# A nanobody on the helical face of a bacterial amidohydrolase

The nanobody covers a largely helical surface of a bacterial amidohydrolase, where exposed aromatic and small aliphatic side chains are bordered by serines and an arginine. All structures and binding effects described here are computed predictions, not measurements.

Target sequence: MAQKPQFYPEEIERLRQAWQEMMQRRSEGIGSAWGDHYKLVAILRDCGVDAEFESSSQVENYVEHVITYGEAPDIY

Starting nanobody: DVQLVESGGGLVQPGGSLRLSCAASGRTLSNYAVGWFRQAPGKEREFVVAINSNGNTDDAVSLEGRFTISRDNAKNTVYLQINSLRPEDTAVYYCASGKEVGTDGGFFLSPDDYWGQGTLVTVSS

Here is the predicted structure of the unmutated complex.
Amino acid sequence: MAQKPQFYPEEIERLRQAWQEMMQRRSEGIGSAWGDHYKLVAILRDCGVDAEFESSSQVENYVEHVITYGEAPDIY
Amino acid sequence: DVQLVESGGGLVQPGGSLRLSCAASGRTLSNYAVGWFRQAPGKEREFVVAINSNGNTDDAVSLEGRFTISRDNAKNTVYLQINSLRPEDTAVYYCASGKEVGTDGGFFLSPDDYWGQGTLVTVSS
Repeated sequence: MAQKPQFYPEEIERLRQAWQEMMQRRSEGIGSAWGDHYKLVAILRDCGVDAEFESSSQVENYVEHVITYGEAPDIY
Repeated sequence: DVQLVESGGGLVQPGGSLRLSCAASGRTLSNYAVGWFRQAPGKEREFVVAINSNGNTDDAVSLEGRFTISRDNAKNTVYLQINSLRPEDTAVYYCASGKEVGTDGGFFLSPDDYWGQGTLVTVSS
């Protein structure tokens, strides 16, 4: 299966914005983990990522790696 | 094959209430996370509320508790109770069934899970 090798700056910023909104909602006690994680995965699919996720932690680890390093993680 | 069928949508007046149903075949919903989403015309699909296999729920706080999920395991059916309906609640409502994440009752639904075809709720005078 092909995996997305690189992320465009626009894609990274879209993920970063969604990540920041998720973190803001958590700090205010108004977040919904299912809603926030759904949105993160939806953005990843729009970016051409077809990685499989079996947990919310995997989603967060994946996205955090991409917004930090600009590349898909090897392990998540 | 897993199939989810939503029902119960219709035309309601503001301030009214409505209960939607999501009946499943091909899978026992009590073993999985199940959630409700909605999509208004011209908007992105948004999360409403979900329940995991342990019975724990998570809901969008911005909806002010007007949306309640419940489950009838004997009927393999999940419900969405919508109270104090407002025009902004007009949307197609979808149910989705995903994998249960973790033994601690974690929640996880994604665009890749099983989705129903949706049921339309219209709130107007």

Numbering runs sequentially along each chain, with no antibody scheme. At the start, CDR2 meets target Ser32 and Trp34, the framework lies against Trp34 and Tyr38, and CDR3 reaches across Val41 to Arg45 and Phe53. Each candidate is built on the best design so far, and only improvements are carried forward.

## The CDR3 aromatics and their surroundings

The first candidate, F108S, removes a ring that rests against target His37, Val41, Phe53, Ser55 and Val59. Predicted binding is about level with the starting design, and Phe108 stays. The serine only grazes target Trp34 and His37, so the contacts do not explain why it costs so little.

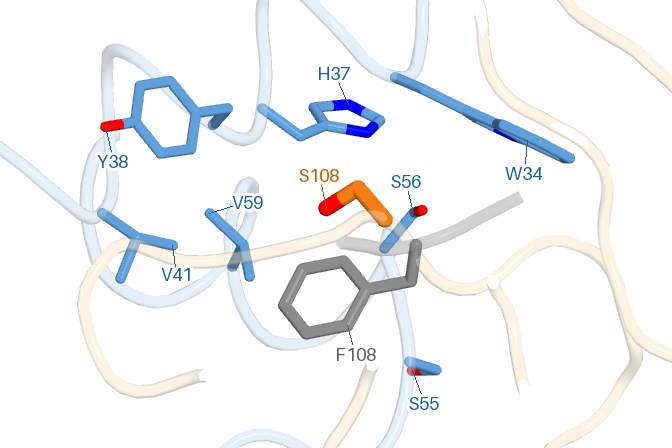
F108S, with the old side chain gray, the new one orange and target residues, including His37, Val41 and Val59, blue. Dashes in these pictures mark polar contacts in a single prediction; the description keeps to bonds found in a majority of the models.

D58I and P111W come together. Binder Asp58 hydrogen-bonds to target Ser32 and the backbone of Ala33 and Trp34, while Pro111 sits against target Tyr38, Val41 and Ala42. The computed effect is strongly unfavorable for binding. The variant cannot be placed reliably on the target. Lost hydrogen bonds or an oversized indole could each be responsible.

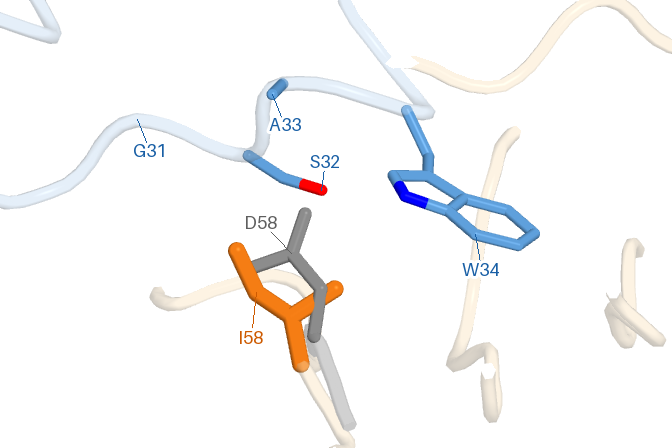
D58I near target Ser32, Ala33 and Trp34, with the variant laid onto the earlier pose.

F107L replaces a CDR3 ring that touches target Trp34. With it, predicted affinity rises, and Leu107 is kept. The leucine makes no consistent target contact, and binder Ser110 loses its contact with target Val41. The gain may therefore come from how the loop settles.

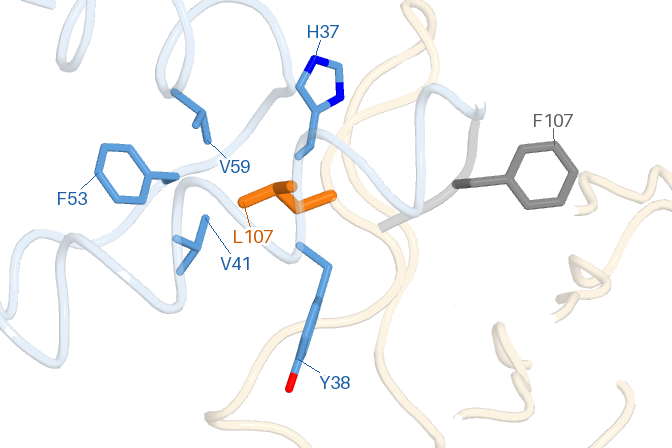
F107L near target His37, Tyr38 and Val41, with the old binder laid onto the new pose.

## CDR2 and CDR3 around Trp34

N52D and V101H alter an asparagine lying against target Trp34 and a valine touching target Glu54 and Ser55. The pair increases modelled affinity, and both are carried forward. Asp52 still meets Trp34, and His101 retains only Glu54. No added contact accounts for the gain, and this candidate cannot divide the credit.

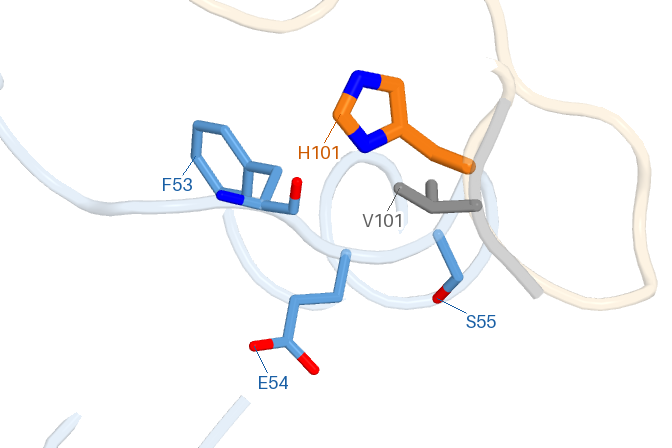
V101H beside target Phe53, Glu54 and Ser55.

D52G strips away the side chain that now contacts target Trp34. The prediction is a large regression from the best design so far. Glycine hardly reaches the indole, and binder Asp104 loses its hydrogen bonds to target Ser57, although Phe108 picks up target Phe53. Poorer packing and a looser CDR2 are plausible causes.

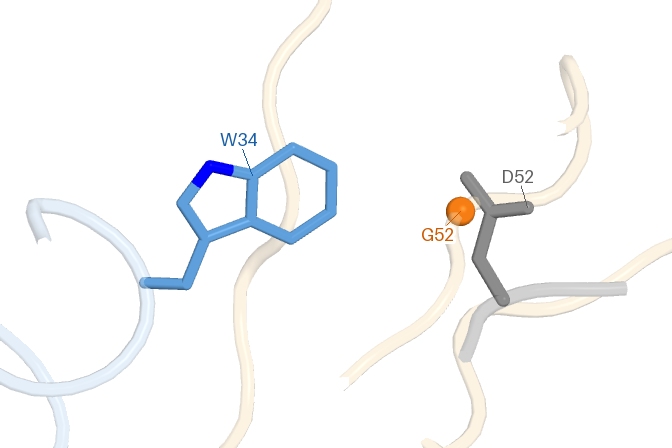
D52G beside target Trp34.

L107F restores the original ring in place of a leucine that, in the current model, touches target Trp34. The effect on predicted binding is unfavorable. Phenylalanine also reaches Trp34, but the bonds from binder Asp104 to target Ser57 disappear. Leucine has now outperformed it in two backgrounds, suggesting that a rigid ring suits this loop less well.

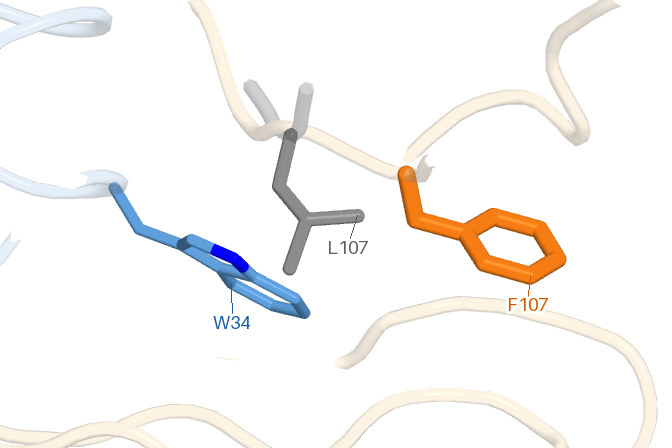
L107F beside target Trp34, with the old binder laid onto the new pose.

## The CDR3 glycines and the polar rim

G102D changes a glycine whose backbone hydrogen-bonds to the backbone of target Glu54. Computed affinity falls sharply. Asp102 finds no stable partner, and binder Asp104 lets go of target Ser57, though Phe108 gains contact with target Val41 and Phe53. A side chain probably disturbs the close backbone approach, and a carboxylate may also be repelled by Glu54.

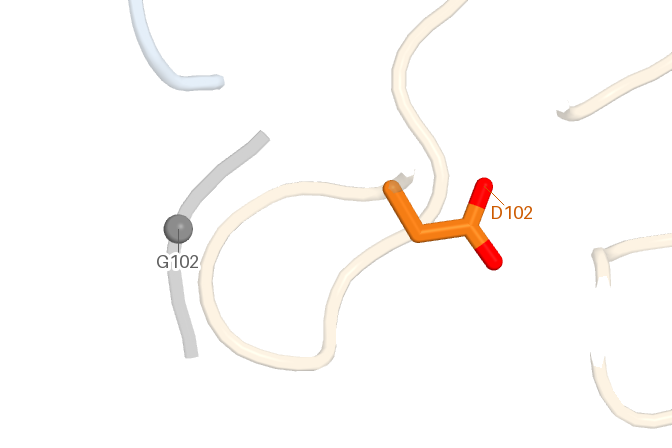
G102D, with the old binder laid onto the new pose and no target residue near enough to draw.

G105Q adds a side chain where the binder's backbone hydrogen-bonds to target Trp34. The change decreases expected affinity. Gln105 lies against target Ser57 and hydrogen-bonds to it, while binder Asp104 loses its own bonds there and Phe108 gains target Phe53. The glutamine seems to buy its bond at the expense of existing ones.

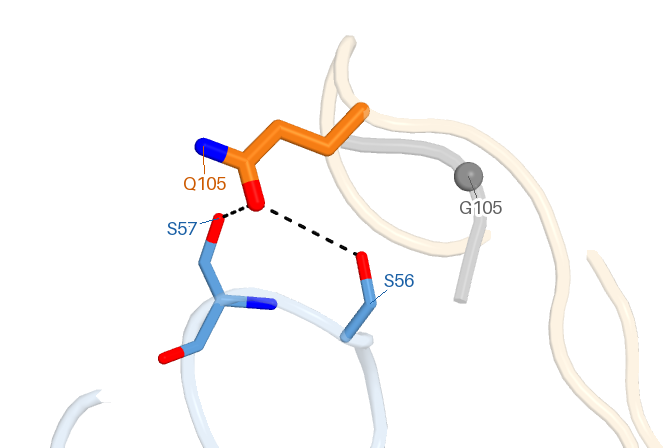
G105Q near target Ser56 and Ser57, with the old binder laid onto the new pose.

D59Q and G102Y replace an aspartate that just brushes target Ser32 and the glycine paired with the target's Glu54 backbone. Modelled binding is a step down from the best design so far. Gln59 remains peripheral, and Tyr102 leans on target Glu54 and Ser55 without the backbone bond. Both replacements of Gly102 lose that bond, making it a likely cause, although D59Q may contribute.

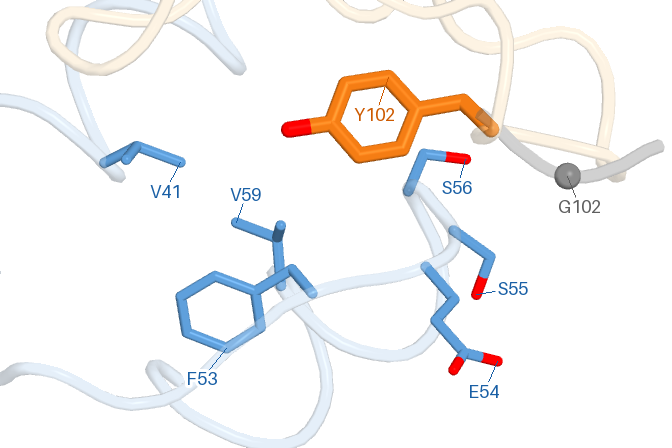
G102Y among target residues including Phe53, Glu54 and Ser55.

## The side chains surrounding Trp34

L107K puts a long, charged side chain where leucine contacts target Trp34. The predicted effect is favorable for binding, and Lys107 is kept. It also lies against Trp34, while binder Asp104 loses its bond to the target's Ser57 backbone. Lysine can lay its methylenes along an indole and offer its charge to the ring face, which may explain the preference.

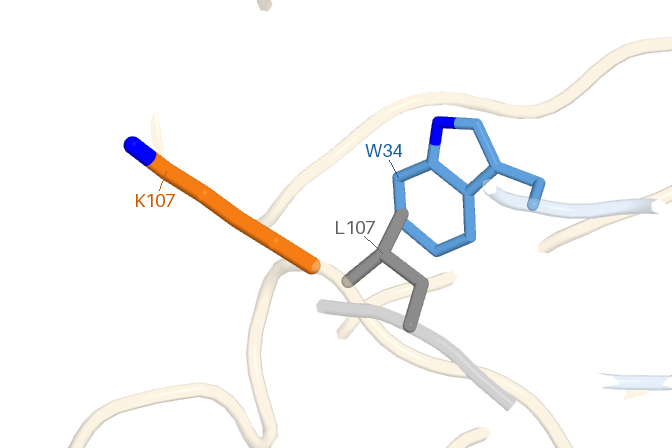
L107K beside target Trp34, with the old binder laid onto the new pose.

D52N returns the aspartate beside target Trp34 to the original amide. Predicted affinity drops steeply. Asn52 hydrogen-bonds to the backbone of target Gly31 and leaves Trp34. This isolates position 52 and shows that aspartate matters in the present background. Since the two side chains are so similar in size, the charge probably helps position the loop.

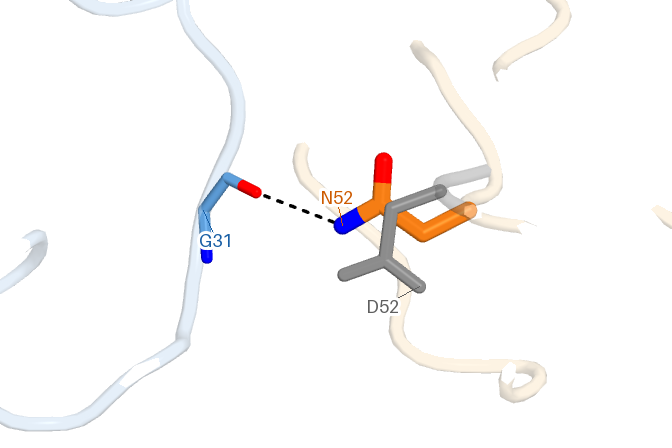
D52N near target Gly31, with the old binder laid onto the new pose.

D58Q and G106P change an aspartate that bonds to target Ser32 and touches Trp34, and a glycine at the fringe of that same indole. Together they decrease computed affinity. Gln58 gives up Ser32 and hydrogen-bonds to Trp34, while Pro106 meets target Ala33 and bonds through its backbone to target Ser56. The lost serine bond or a stiffened CDR3 could outweigh these additions.

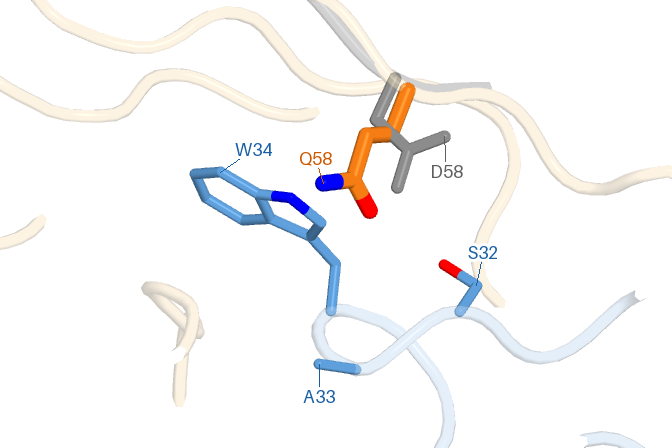
D58Q beside target Ser32, Ala33 and Trp34.

A33V enlarges the binder's CDR1 alanine, which rests on target Trp34. The prediction is a regression from the best design so far. Valine keeps the contact, and binder His101 gains one with target Ser55. The contacts show no obvious penalty, though a branched side chain may crowd the indole.

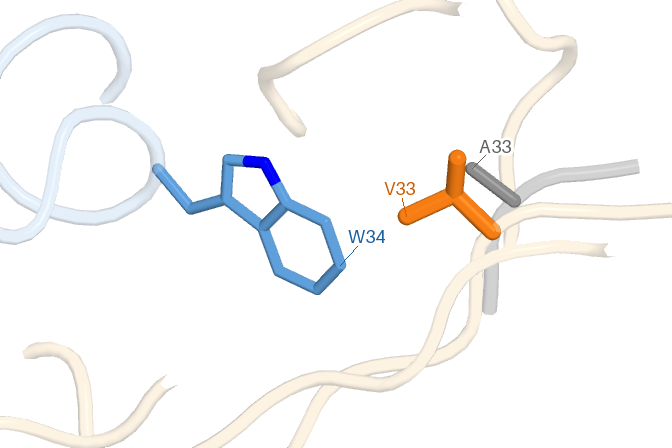
Binder substitution A33V beside target Trp34.

## CDR3 along the Trp34 to Arg45 helix

S110L and D112G replace a serine against target Val41 and an aspartate that forms a salt bridge with target Arg45. The modelled effect is strongly unfavorable for binding. Leu110 still touches Val41, but Gly112 has no lasting contact, and binder Leu109 comes off target Trp34. The missing salt bridge is a natural suspect, though the bulkier leucine may share the blame.

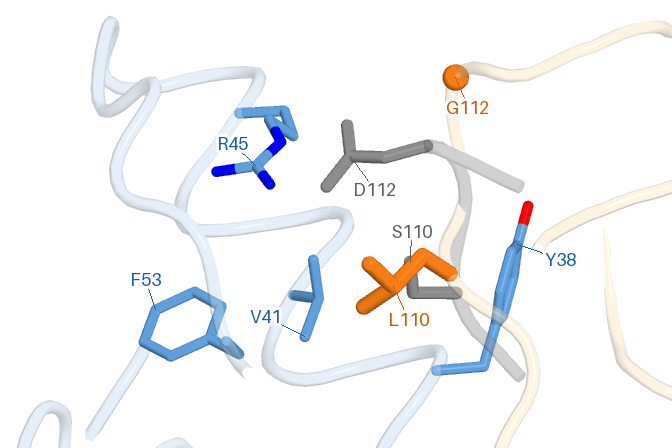
S110L and D112G near target Tyr38, Val41, Arg45 and Phe53.

F108Y adds a hydroxyl to the ring nestled among target His37, Val41, Phe53, Ser55, Ser56 and Val59. Expected affinity falls. Tyrosine loses both serines while keeping the other neighbors. Perhaps the hydroxyl shifts the ring in a site that tolerates a smaller residue more readily than a longer one.

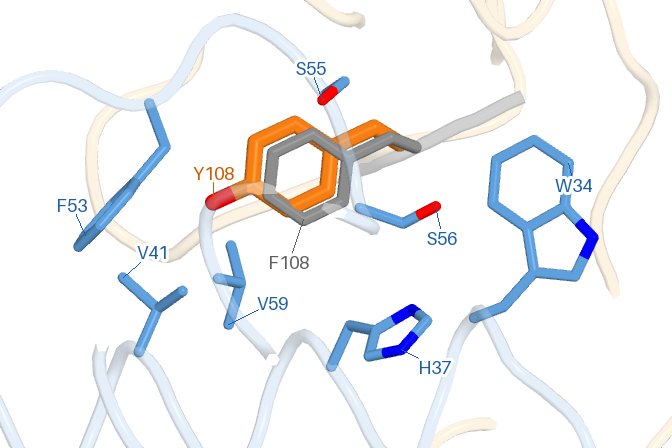
F108Y among target residues including His37, Val41, Phe53 and Val59.

S110G removes the small side chain touching target Val41. The change greatly decreases predicted affinity. Gly110 loses Val41 and only skims target Tyr38. The penalty seems large for so modest a contact, so added backbone freedom may also play a part.

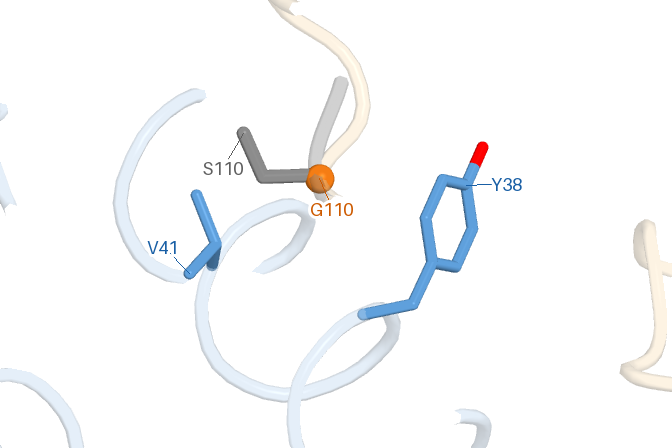
S110G near target Tyr38 and Val41.

L109R exchanges a leucine lying against target Trp34 for arginine. Computed binding falls far behind the best design so far. No reliable bound arrangement emerges, so the new contacts are unknown. A large charged group may disrupt hydrophobic packing that holds CDR3 against the indole.

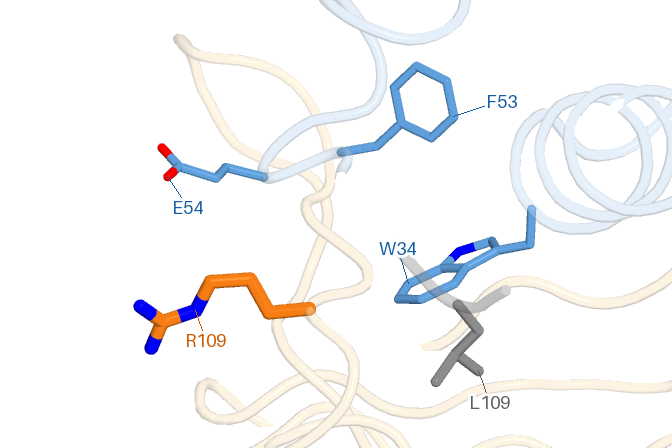
L109R near target Trp34, Phe53 and Glu54, with the variant laid onto the earlier pose.

## The interface as a whole

The best design overall carries N52D, V101H and F107K, the last reached by way of leucine. Its predicted binding is far better than that of the starting nanobody, although confidence in the modelled interface is only moderate.

Final nanobody: DVQLVESGGGLVQPGGSLRLSCAASGRTLSNYAVGWFRQAPGKEREFVVAIDSNGNTDDAVSLEGRFTISRDNAKNTVYLQINSLRPEDTAVYYCASGKEHGTDGGKFLSPDDYWGQGTLVTVSS

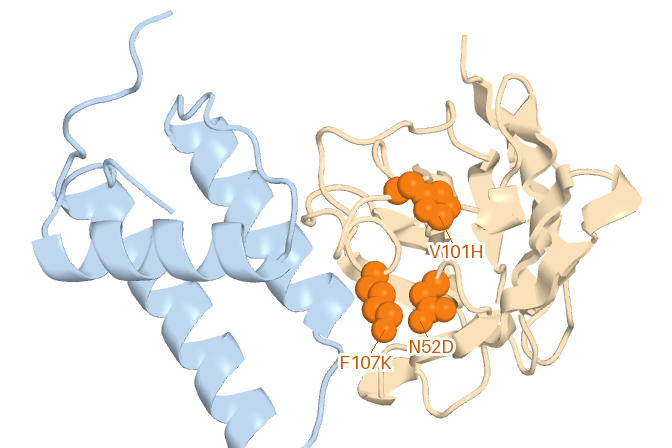
The final complex, with the target pale blue, the binder pale orange and side chains that differ from the start as orange spheres.

The predictions favor a binder that surrounds target Trp34 with varied chemistry: small alanines at 33 and 50, hydrophobic Phe47 and Leu109, aspartate at 52, and lysine at 107 ahead of leucine or phenylalanine. Further along the helix, binder Phe37, Pro111 and Trp115 cover target Tyr38, and Ser110 meets target Val41. Phe108 fills the neighboring patch and is preferred to tyrosine, though serine does about as well in the starting design.

At the edges, the favored design pairs binder Asp58 with target Ser32, Asp104 with target Ser56, and Asp112 with target Arg45, although no single substitution tests these pairings or the value of His101. The models favor keeping glycine at 102 and 105, and avoiding glycine at 52 or 110, asparagine at 52, valine at 33 and arginine at 109.